# Fitting an antibody to a histidine-rich helical surface

The site on this heme iron utilization protein from Opitutae poses a mixed chemical problem. Its helices set greasy methionines and an isoleucine among histidines and charged residues, so a binder must cover hydrophobic surface without stranding polar groups. The binder here is an antibody Fv. Every structure and binding effect described is computed, not measured.

Target sequence: MSTPESPLSSQDIARIIGHMNEDHADSVLAYAQHFGRLPEASAAQIVKLDADSLTMNAQIGNDSKTIKVPFGHSLESAHDAHMTMVQMSKAAKRALADKA

Starting antibody: VH: EVQLVESGGGVVQPGGSLRLSCAASGFTFSVIDMHWVRQAPGKGLEWVSVIRWFGDKTYYADSVKGRFSISRDDSKNSLYLQMNSLRTEDTALYYCAKAPDPFDPDDDPDDTGLRVWGQGTTVTVSS VL: QSVLTQPPSASGTPGQRVTISCSGSSSIFGRYGVNWYQQLPGTAPKLLIYSNNKRASGVPDRFSGSKSGTSASLAISGLQSEDEADYYCAAGLNDNSLVFGGGTKLTVL

Residues are numbered sequentially along each chain, not by an antibody scheme. At the start, heavy-chain CDR-H1 lies against target R15, H19 and D23, CDR-H2 covers target I16 and A78, and CDR-H3 spans the helices carrying target H19 and H82. Each variant is made from, and compared with, the working design, meaning the best so far.

## 1. What does heavy-chain V31D+P102S do?

Result: The variant is predicted to bind worse. Heavy-chain V31 rests against target R15 and H19, and heavy-chain P102 against target H82. Both mutations trade nonpolar surface for polar groups, but the variant cannot be placed reliably, and neither can be blamed alone.

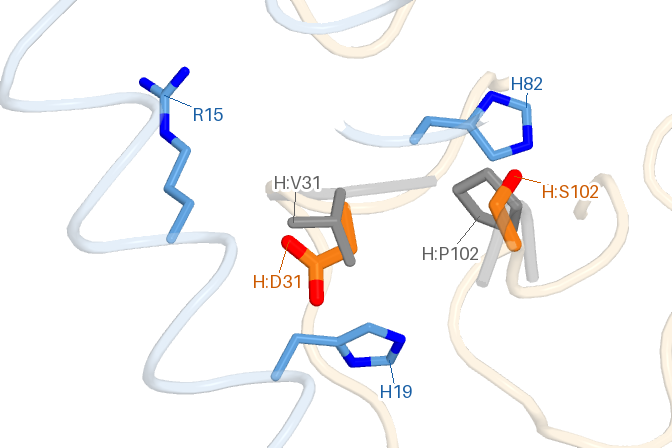
Heavy-chain V31D+P102S laid onto the earlier pose, with old side chains gray, new ones orange and target R15, H19 and H82 blue. Dashes in these pictures mark polar contacts in a single prediction; a bond that most other predictions lack is treated as absent in the text.

## 2. How does heavy-chain S30A fare in CDR-H1?

Result: It ranks about the same and is not kept. Serine and alanine both touch target R15, suggesting that the hydroxyl adds little at this stage.

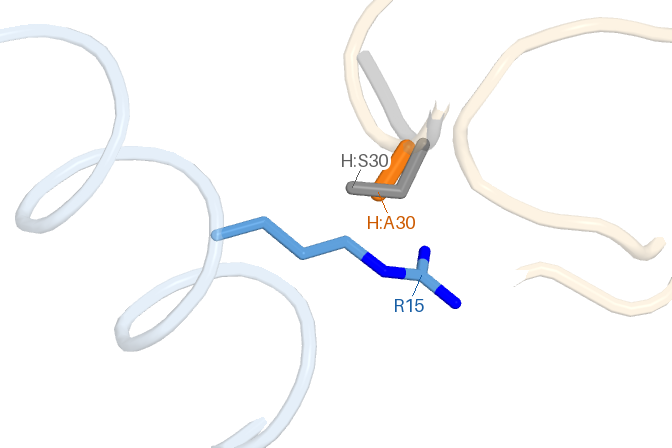
Heavy-chain S30A beside target R15.

## 3. What follows from heavy-chain P109I in CDR-H3?

Result: The prediction comes out about level, so proline stays. Isoleucine extends the contact from target M83 to H82 and V86, and heavy-chain P105 gains a backbone hydrogen bond to target K90. More contacts need not mean a better ranking.

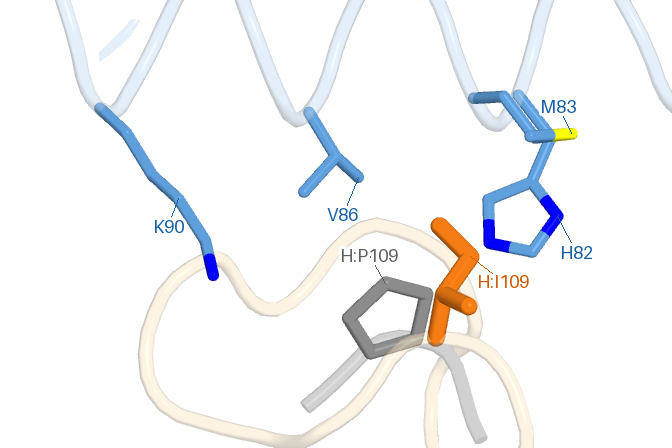
Heavy-chain P109I with target H82, M83, V86 and K90.

## 4. What about light-chain N96Q in CDR-L3?

Result: Predicted binding is essentially unchanged, and the mutation is dropped. Neither amide makes lasting contact with the target, so the extra methylene probably has nothing to act on.

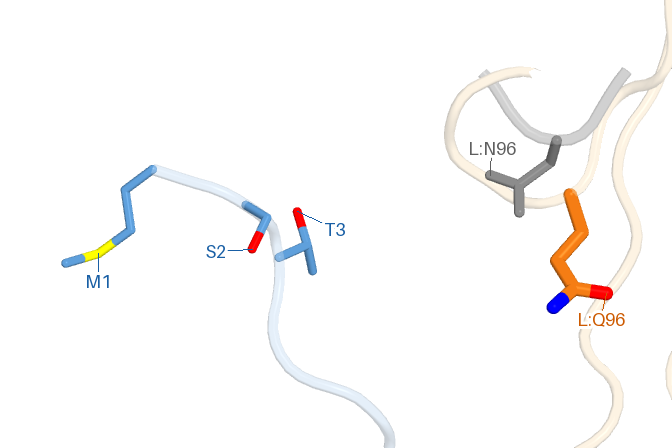
Light-chain N96Q with target M1, S2 and T3.

## 5. How does CDR-H1 take heavy-chain T28K?

Result: This variant ranks worse. Threonine lies against target H19 and hydrogen-bonds to target D23. Lysine might seem a natural partner for that acid, but may be too long for the spot. No dependable pose emerges to check this.

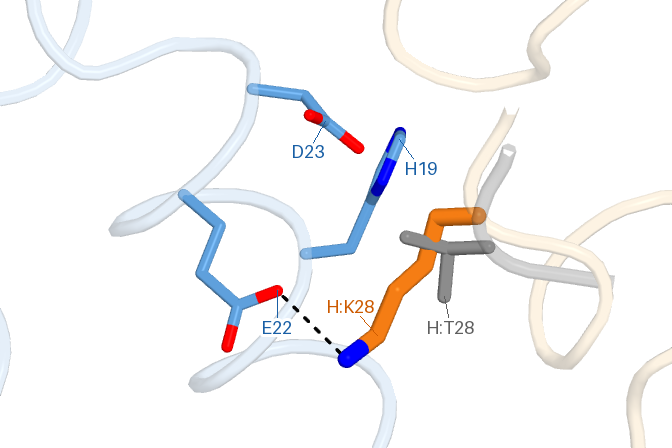
Heavy-chain T28K near target H19, E22 and D23.

## 6. What happens with heavy-chain V31W?

Result: It comes out far behind in the prediction. The variant's placement is uncertain, but a bulky indole plausibly overfills the space valine occupies against target R15 and H19.

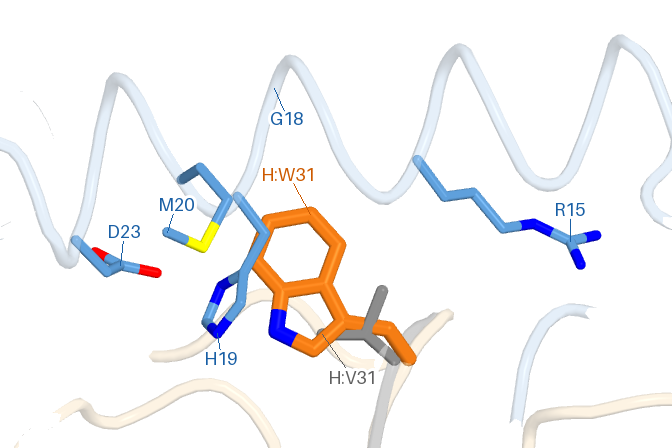
Heavy-chain V31W laid onto the earlier pose, near target R15, G18, H19, M20 and D23.

## 7. What happens with heavy-chain V31I?

Result: It is predicted to bind better and becomes the working design. Isoleucine keeps valine's contacts with target R15 and H19 and also reaches I16, a suitably hydrophobic partner. CDR-H2 gains too: heavy-chain W53 and G55 engage target D12, and heavy-chain D56 forms a salt bridge with target R15.

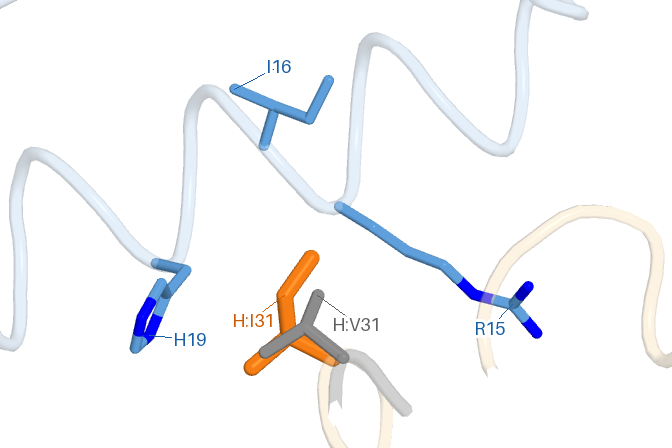
Heavy-chain V31I with target R15, I16 and H19.

## 8. How does heavy-chain T28S compare?

Result: The two rank about equally, and threonine stays. Serine preserves the hydrogen bond to target D23, so threonine's methyl group appears dispensable here.

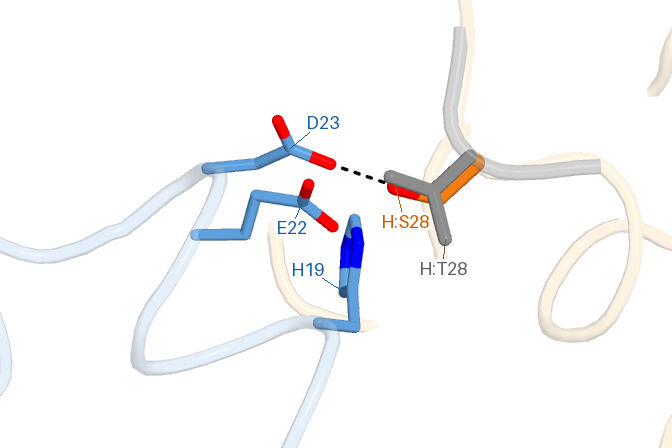
Heavy-chain T28S near target H19, E22 and D23.

## 9. What does heavy-chain W53Q+P102S do?

Result: The pair ranks far worse. Heavy-chain W53 covers target D12, I16 and A78, while heavy-chain P102 meets target H82. Losing the broad aromatic face is a plausible cost, but the variant has no trustworthy pose and the two effects cannot be separated.

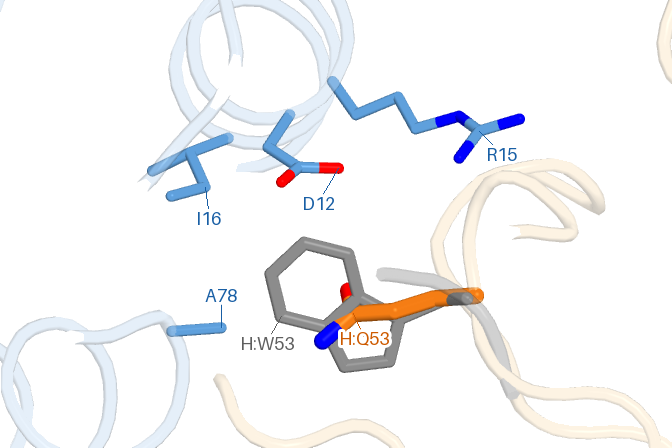
Heavy-chain W53Q laid onto the earlier pose, with target D12, R15, I16 and A78.

## 10. How does heavy-chain D104Y fare in CDR-H3?

Result: It is predicted to bind worse. The aspartate only grazes target H24 and V86, and the tyrosine variant cannot be positioned with confidence, so the contacts leave this loss unexplained.

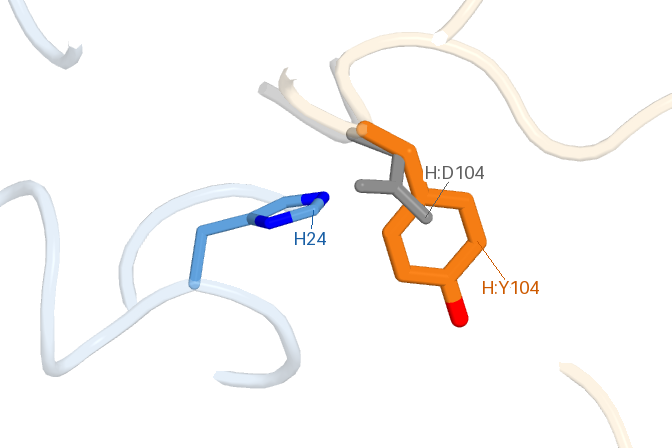
Heavy-chain D104Y beside target H24.

## 11. What about heavy-chain G55Y in CDR-H2?

Result: The variant falls behind in the prediction. The backbone hydrogen bond to target D12 survives, and tyrosine adds contact with target S9. Neither explains the drop; perhaps the loop needs glycine's backbone freedom.

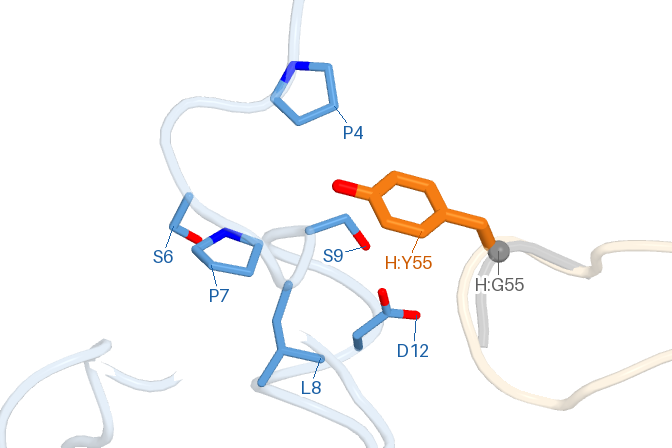
Heavy-chain G55Y with target P7, L8, S9 and D12.

## 12. Where does heavy-chain I31L land?

Result: It ranks worse. Leucine touches the same target residues, R15, I16 and H19, and heavy-chain T28 gains contact with target H19. The cause is not evident, though moving the side chain's branch point may spoil the fit.

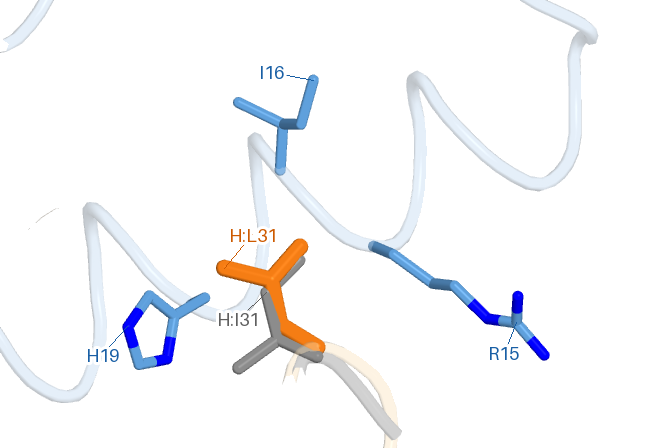
Heavy-chain I31L with target R15, I16 and H19.

## 13. What follows from heavy-chain T28I?

Result: Binding is predicted to be worse. Isoleucine lies against target E22 and D23 but loses threonine's hydrogen bond to the latter. Hydrocarbon is probably a poor neighbor for two carboxylates.

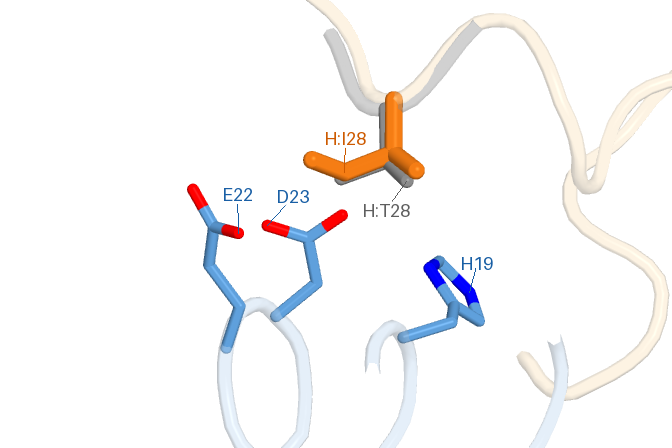
Heavy-chain T28I near target H19, E22 and D23.

## 14. How does CDR-H3 take heavy-chain P102N?

Result: It comes out far ahead in the prediction and is carried forward. Asparagine still sits against target H82, though without proline's backbone hydrogen bond. Heavy-chain W53 now touches that histidine and hydrogen-bonds to it. Removing the rigid proline may let the two loops settle around it together.

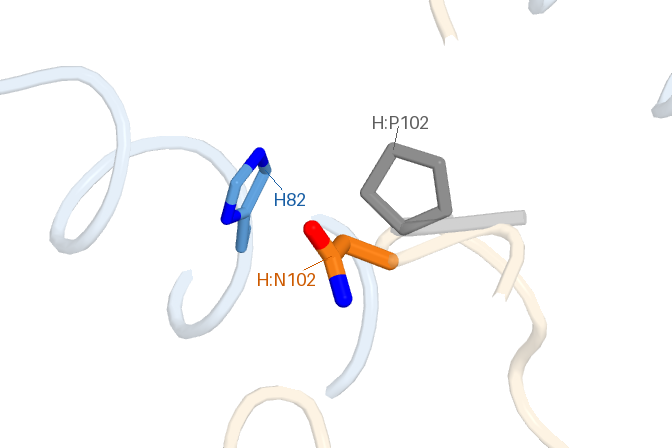
Heavy-chain P102N beside target H82.

## 15. Where does heavy-chain I31A land?

Result: It ranks far worse, so isoleucine stays. Alanine retains target H19 but no longer reaches R15 or I16. Hydrogen bonds from heavy-chain W53 to target H82 and from heavy-chain D110 to target H79 also vanish. A few other contacts appear, suggesting that the wider interface shifts.

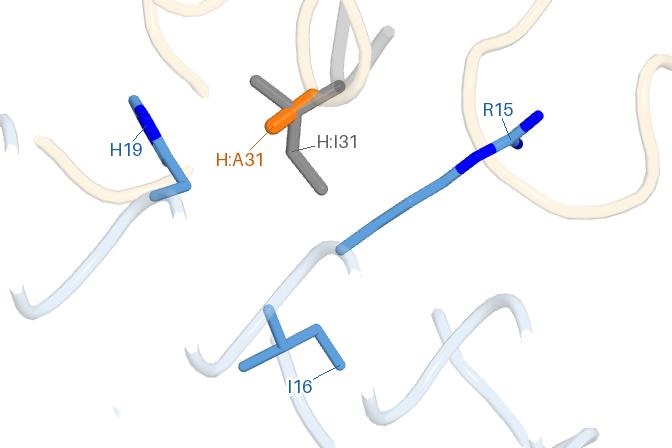
Heavy-chain I31A with target R15, I16 and H19.

## 16. How does heavy-chain W53Y compare?

Result: Tyrosine is predicted to bind better and joins the working design. It keeps the hydrogen bonds to target H82 and R15 while giving up contact with target D12, I16 and A78. Heavy-chain F54 picks up target L8 and D12, so the smaller ring may leave its neighbor room while still serving the histidine.

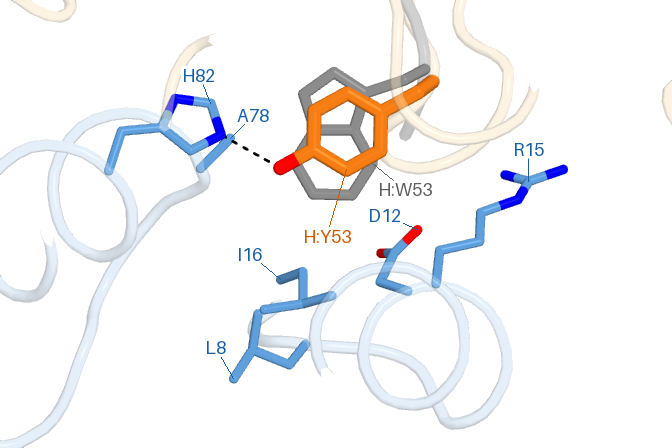
Heavy-chain W53Y with target L8, D12, R15, I16, A78 and H82.

## 17. What does heavy-chain T28S+I31A do?

Result: The pair ranks better and is kept. Where threonine bonded only to target D23, serine nestles against target H19, E22 and D23, hydrogen-bonding to all three through its backbone or hydroxyl. Alanine again touches only target H19, but heavy-chain S30 now engages target R15, and heavy-chain I32 meets target H19.

Two smaller side chains may let CDR-H1 lie closer to the helix. Alone, heavy-chain T28S was neutral and I31A very costly, but both were tested before W53Y, so that background may matter too. Neither mutation can take sole credit.

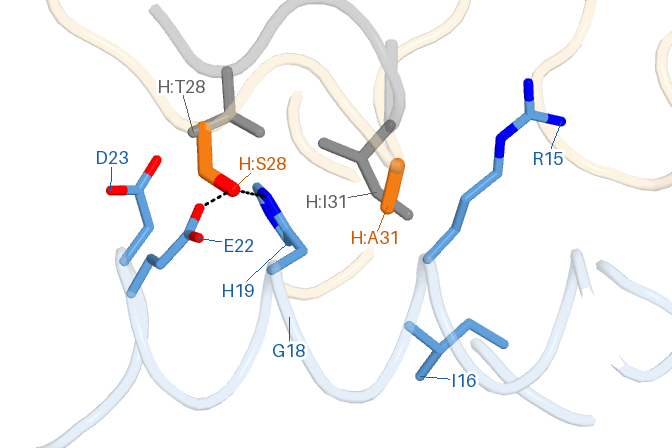
Heavy-chain T28S+I31A with target R15, I16, H19, E22 and D23.

## The final design

Variant 17 is the best overall. It carries heavy-chain T28S+V31A+W53Y+P102N, ranks far better than the start and has a confidently predicted interface.

Final sequence: VH: EVQLVESGGGVVQPGGSLRLSCAASGFSFSAIDMHWVRQAPGKGLEWVSVIRYFGDKTYYADSVKGRFSISRDDSKNSLYLQMNSLRTEDTALYYCAKAPDNFDPDDDPDDTGLRVWGQGTTVTVSS VL: QSVLTQPPSASGTPGQRVTISCSGSSSIFGRYGVNWYQQLPGTAPKLLIYSNNKRASGVPDRFSGSKSGTSASLAISGLQSEDEADYYCAAGLNDNSLVFGGGTKLTVL

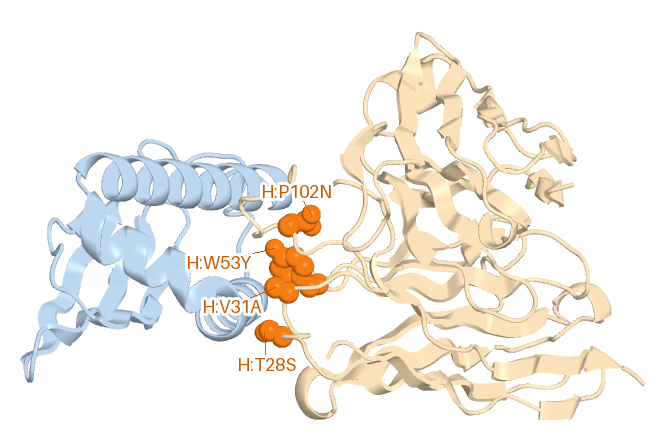
The final complex, with the target pale blue, the binder pale orange and side chains that differ from the start as orange spheres.

## What this target wants from a binder

The predictions favor a heavy-chain interface centered on target H19 and H82. Heavy-chain F103, never varied, sets its ring among these histidines and target I16, M20 and M85. Aspartates supply polar partners: heavy-chain D101 for target H19 and H24, heavy-chain D110 for target H79 and H82, and heavy-chain D56 and D74 for target R15.

Around target H82, they favor asparagine at heavy-chain 102 and a hydrogen-bonding aromatic, preferably tyrosine, at heavy-chain 53. Near target D23, they favor a small hydroxyl side chain at heavy-chain 28. Heavy-chain 31 depends on context: isoleucine does best alongside heavy-chain T28 and W53, while alanine succeeds alongside S28 and Y53.

On the heavy chain, the predictions argue against lysine or isoleucine at 28, tryptophan or leucine at 31, tyrosine at 55 or 104, and both pairs containing P102S.